# Minibinder variants against elongation factor P

Target, elongation factor P from Eubacteriales: MDNDTYEQFPIRGDIIGDNVRFLKEGTICQVVSHQGEIFLVELPIKVELLVTVCEPAVKGDTATNATKLATVETGAEIRVPLFINQDDVIRIDTRDGQYEERVRN

Starting 94-residue minibinder: SLRRRKITNVMRKIVKGGKKIVKEFPENRAYRYDLDKYERVLYLLEDPTFDLEFNKDFIEQQMNSVKYRLEKNSAPTAKKIIRLIDEFISLLRQ

The two are predicted to dock like this:
Amino acid sequence: MDNDTYEQFPIRGDIIGDNVRFLKEGTICQVVSHQGEIFLVELPIKVELLVTVCEPAVKGDTATNATKLATVETGAEIRVPLFINQDDVIRIDTRDGQYEERVRN
Amino acid sequence: SLRRRKITNVMRKIVKGGKKIVKEFPENRAYRYDLDKYERVLYLLEDPTFDLEFNKDFIEQQMNSVKYRLEKNSAPTAKKIIRLIDEFISLLRQ
């Protein structure tokens, strides 16, 4: 039985773990499949996502906690600097799920 | 083959380290997903019908992404897993 295939196809859902939350639906990823099951998926290292919701800054914060929650277009919530606003596009490193920089406003 | 057995044994050690780091940092959900990845790779390696040579570059890329994340943690457990990943990749490249 020859089921060792390397194939490209659209990936969604939870088959690859928490980092899937940074992928837009319909994103094409390379995979390793074996005997009809997908075992490994390659994620893009950097993604650029639209901020759809920003929570207000926390008043009375400490000097070491100058971040707020934002929701991006995939539905994921991440912590971002206070200067990030709704409709900004931000770059996220999918390897650690962290905000990297604002790409455009 | 002897090389494939060595690769598989190193992955078993990586799985053991992955279980340990998950216990040490239970709030870091990424380490759980890394552990699941190690276990899926180990399953493939233990299946002699899995074509390792065809898939080795893909597996190497997967392990490099894990290594990048682990490098941000200075704990001895993370450093050990990084060393094992380096050994694993070196064997893959032979």

The site centred on target strands carrying Val32, His34, Phe39, Leu40 and Glu42, flanked by Gly17 and Asp18 and by the charged Asp93, Arg95 and Asp96. The binder met it with helices 2 and 3 and their connecting loop.

Every structure and effect here came from prediction, not measurement. Each variant was built from and compared with the baseline, meaning the best design so far.

## Aspartate in place of Tyr68

The outcome of this edit was a predicted loss of binding. Tyr68, on helix 3, had hydrogen-bonded to target Asp93 and rested against Arg95. The variant could not be placed reliably, perhaps because aspartate removed that packing and brought negative charge near Asp93.

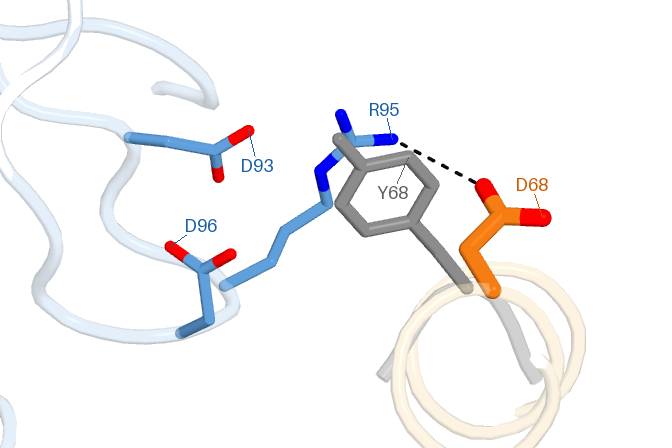
Aspartate (orange) in place of Tyr68 (gray), with target Asp93, Arg95 and Asp96 (blue). Dashes in these pictures mark polar contacts in a single prediction; some don't hold up in repeat predictions, and the text doesn't count them.

## Tyrosine in place of Phe50

Tyrosine here made a looser predicted binder than the baseline. Phe50 had reached from the loop to target Val32 and His34, and the variant had no dependable binding geometry. The added hydroxyl may have been hard to accommodate there.

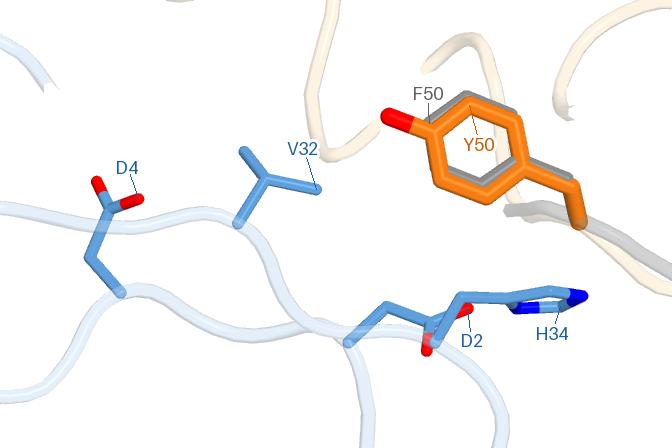
Tyrosine in place of Phe50, with target Asp2, Asp4, Val32 and His34.

## Tryptophan in place of Phe58

With this edit, computed binding deteriorated. Phe58, on helix 3, had lain across target Gln30 to Val32 and Leu40 to Glu42. No convincing complex emerged with tryptophan, suggesting too little room for its double ring.

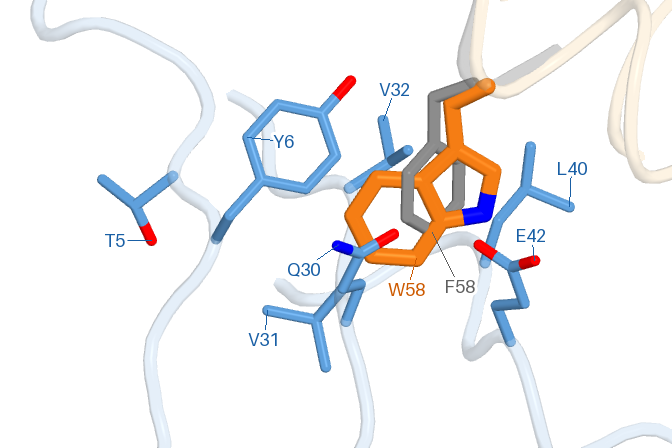
Tryptophan in place of Phe58, with target residues including Gln30, Val32, Leu40 and Glu42.

## Methionine in place of Phe50

Carrying this edit, the binder was expected to attach less firmly, and its placement became uncertain. Methionine kept the loop position hydrophobic, but a flexible chain was probably a poor substitute for a flat ring against target Val32 and His34.

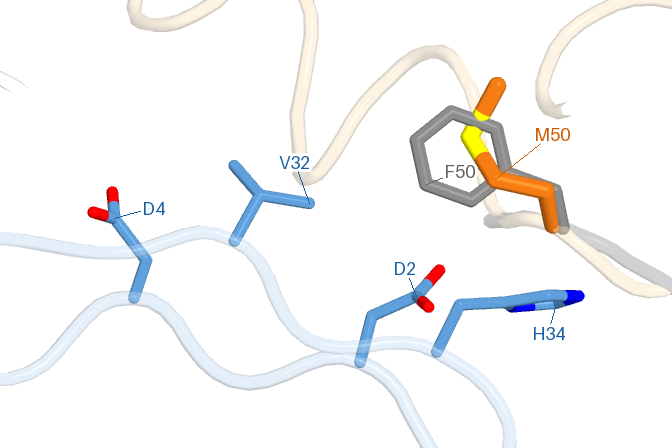
Methionine in place of Phe50, with target Asp2, Asp4, Val32 and His34.

## Arginine in place of Lys72

When arginine was introduced, the modelled complex was about as tight as before. Either side chain formed a salt bridge from helix 3 to target Asp96, so the two positive groups appeared interchangeable. The starting design remained the baseline.

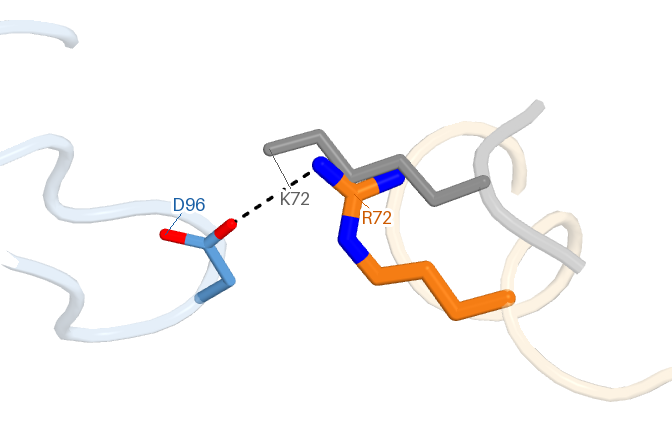
Arginine in place of Lys72, with target Asp96.

## Arginine in place of Tyr33

The result was no real change in predicted binding. Tyr33, on helix 2, had leaned on target Gly17 and Asp18, whereas arginine only grazed them and Asn19. Despite the opposite charges, no salt bridge to Asp18 appeared, and the edit was dropped.

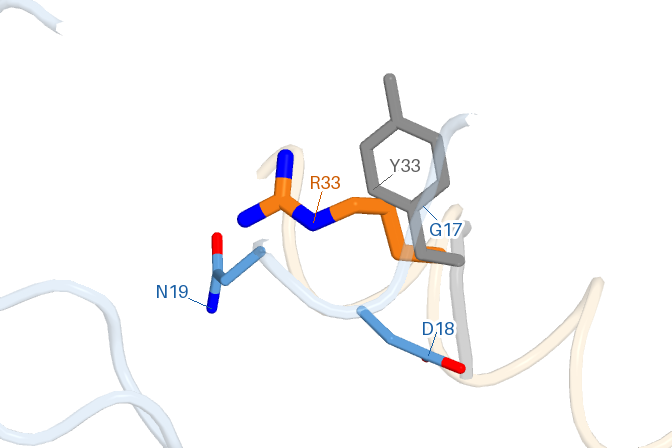
Arginine in place of Tyr33, with target Gly17, Asp18 and Asn19.

## Phenylalanine in place of Gln62

This variant was a far tighter predicted binder and became the baseline. Gln62, on helix 3, had touched target Leu40 and hydrogen-bonded to the backbone of Val41. Phenylalanine gave up that bond but kept the Leu40 contact. Covering leucine with a nonpolar ring was plausibly worth more than the polar link.

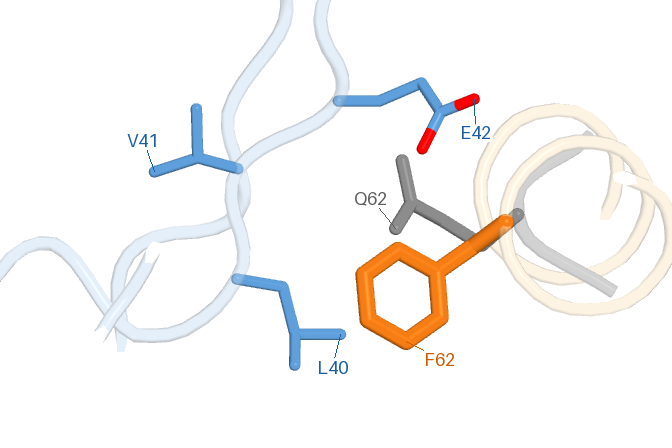
Phenylalanine in place of Gln62, with target Leu40, Val41 and Glu42.

## Lysine in place of Leu44

Relative to the new baseline, computed binding deteriorated sharply. Leu44, on helix 2, had nestled against target His34 and Phe39, and the lysine variant found no reliable placement. Burying a charge against those rings was a likely cost.

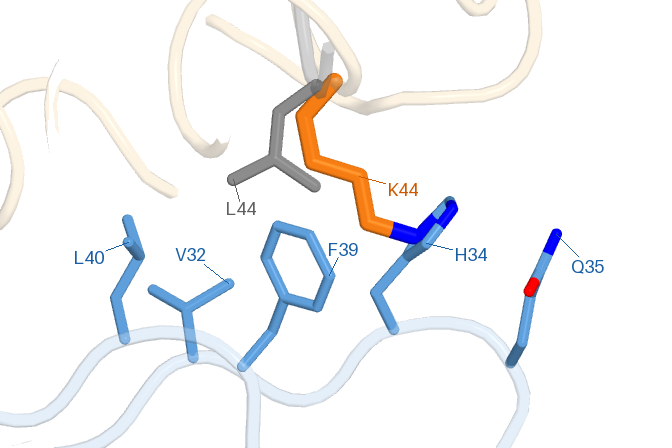
Lysine in place of Leu44, overlaid on the earlier design's pose, with target residues including His34 and Phe39.

## Aspartate in place of Tyr68, alongside Phe62

With this edit on the Phe62 baseline, the binder was expected to hold far less firmly. Here Tyr68 had packed against target Asp93 and Arg95 without the hydrogen bond, yet aspartate again left the complex uncertain. That pointed to lost ring packing or charge repulsion as the problem.

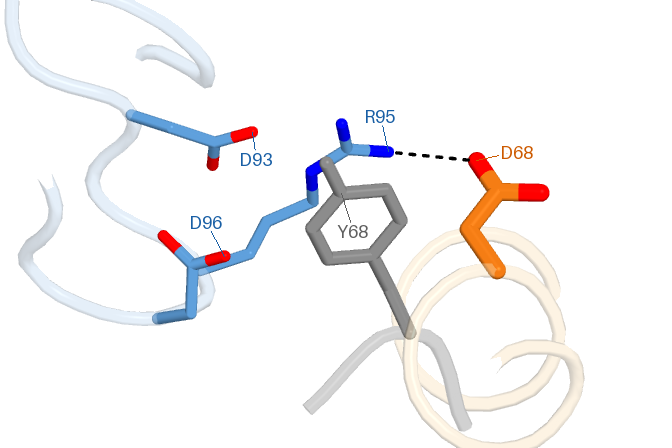
Aspartate in place of Tyr68, with target Asp93, Arg95 and Asp96.

## Valine in place of Phe58

When valine went in, the modelled complex was much tighter, and the edit was carried forward. Val58 kept contact with target Gln30, Val31, Val32 and Glu42 but released Leu40 and Val41.

The binder also shifted. Its Asn55 and Gln61 gained hydrogen bonds to the target backbone at Ser33 and Leu43, respectively, and its Phe62 reached target Glu42, while its Asp47 stopped packing against target His34. The smaller side chain may have let helix 3 settle better onto the strands, which would also fit the tryptophan result.

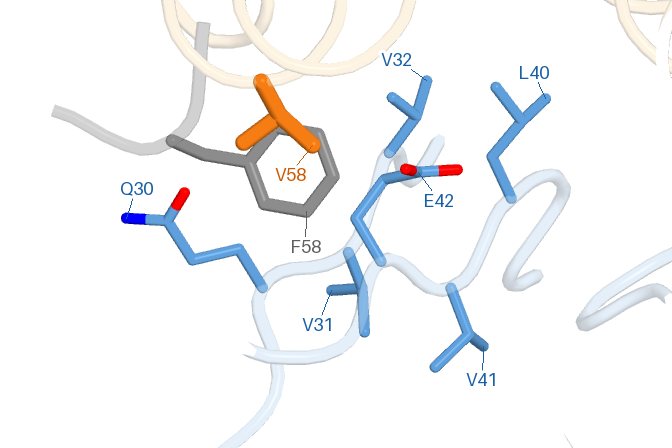
Valine in place of Phe58, with target Gln30 to Val32 and Leu40 to Glu42.

## Glutamine in place of Tyr33

The outcome was a gain in predicted binding, and this variant became the baseline. Glutamine preserved the packing against target Gly17 and Asp18 and added hydrogen bonds to both the backbone and side chain of Asp18. Those bonds, which arginine had not made, apparently outweighed binder Arg40 and Val41 losing contact with target Leu40.

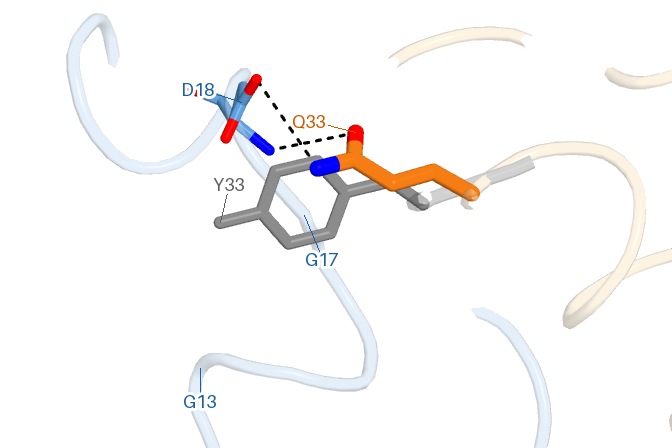
Glutamine in place of Tyr33, with target Gly13, Gly17 and Asp18.

## Serine in place of Lys72

This variant was predicted to bind about as tightly as the baseline, and was not kept. Short, neutral serine lost both the packing and the salt bridge with target Asp96. That pair seemingly contributed little, as is common when water competes for charged groups.

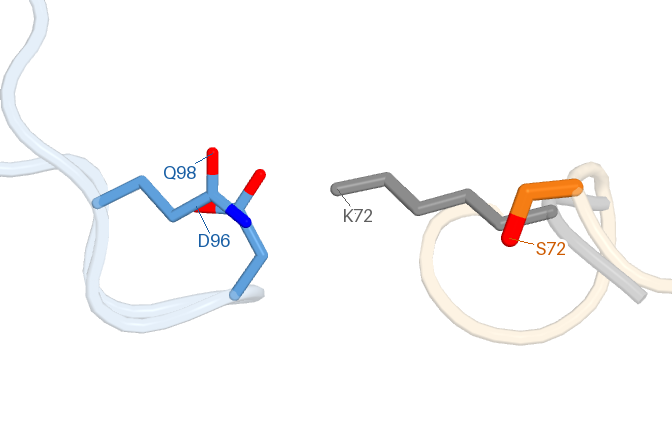
Serine in place of Lys72, with target Asp96 and Gln98.

## Alanine in place of Ser65

Computed binding persisted essentially unchanged. Both small residues sat against target Arg95 from helix 3, suggesting that the hydroxyl was dispensable. The baseline kept serine.

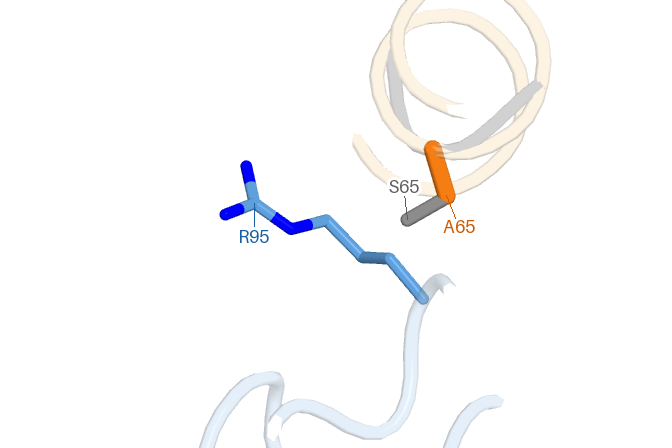
Alanine in place of Ser65, with target Arg95.

## Threonine in place of Phe50

Carrying threonine, the binder was expected to attach less firmly. The loop position lost target Val32 and only brushed His34. Binder Thr49 gained a hydrogen bond to that histidine, evidently too little compensation. Together with tyrosine and methionine, this suggested a preference for a plain aromatic ring.

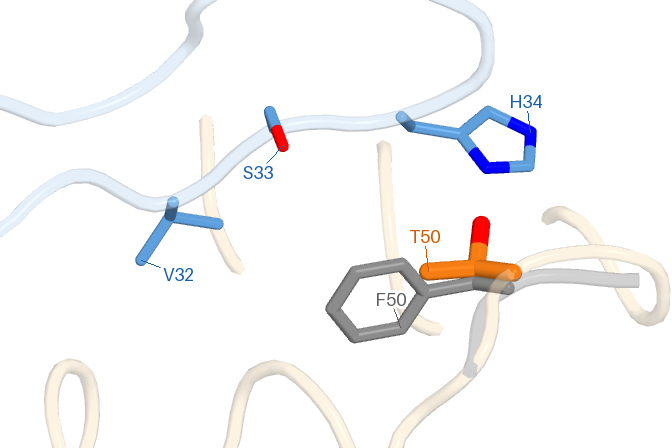
Threonine in place of Phe50, with target Val32, Ser33 and His34.

## Asparagine in place of Asp57

With asparagine introduced, the modelled complex was hardly different in strength, and the baseline stood. Neither residue made lasting contact with the target from this helix 3 position, which probably explained why removing the charge mattered little.

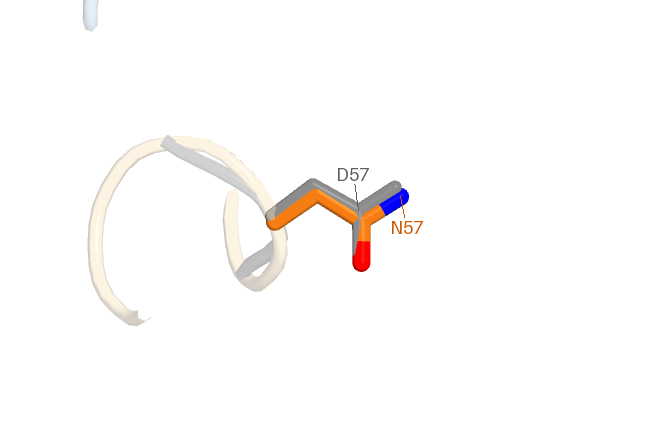
Asparagine in place of Asp57, with no target residue near enough to draw.

## Asparagine in place of Ile59

This edit brought a large predicted loss of binding and was discarded. Ile59, on helix 3, had only skimmed target Val32, and asparagine made no stable target contact. The binder shifted, and its Gln33 lost packing against target Asp18. The direct contacts did not explain so large an effect; isoleucine may have supported the binder's own fold.

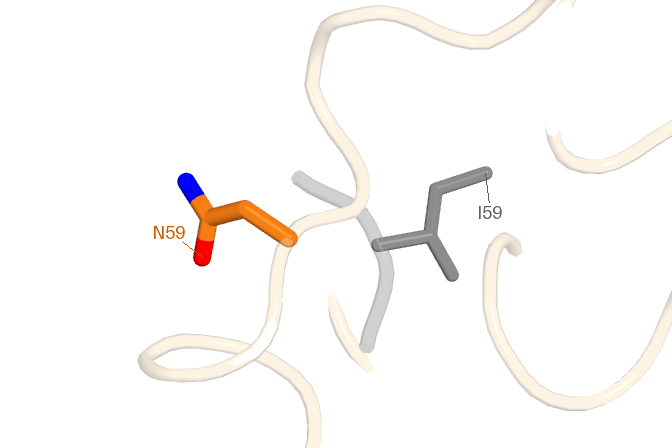
Asparagine in place of Ile59, with the earlier binder overlaid on the new pose and no target residue near enough to draw.

## The resulting design and the target's preferences

The best design combined glutamine in place of Tyr33, valine in place of Phe58 and phenylalanine in place of Gln62. It was predicted to bind far better than the start, with a confidently modelled interface.

Its sequence: SLRRRKITNVMRKIVKGGKKIVKEFPENRAYRQDLDKYERVLYLLEDPTFDLEFNKDVIEQFMNSVKYRLEKNSAPTAKKIIRLIDEFISLLRQ

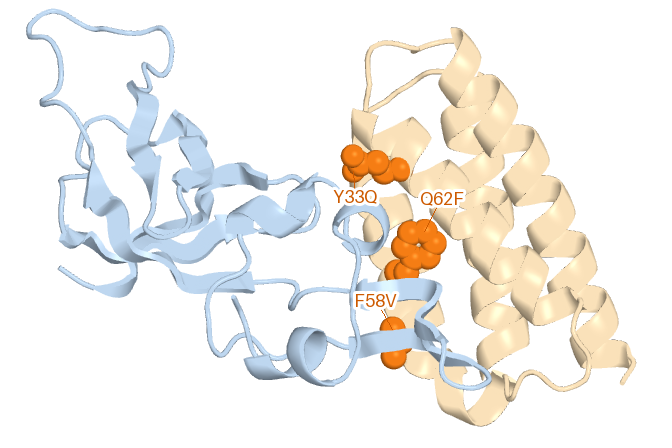
The final complex, with the target pale blue, the binder pale orange and the changed side chains as orange spheres.

Over the target's strands, the predictions favored nonpolar binder side chains of fitting size: leucine at 44 against His34 and Phe39, phenylalanine at 50 against Val32 and His34, compact valine at 58, and phenylalanine at 62 over Leu40. On the flanks, they favored glutamine at 33, bonding to target Asp18, and tyrosine at 68, against target Arg95. Binder Ile59 was worth keeping despite its scant contact, while positions 57, 65 and 72 tolerated the edits tried.

The predictions argued against lysine at binder position 44, aspartate at 68, asparagine at 59, bulky rings at 58 and every tested replacement for Phe50.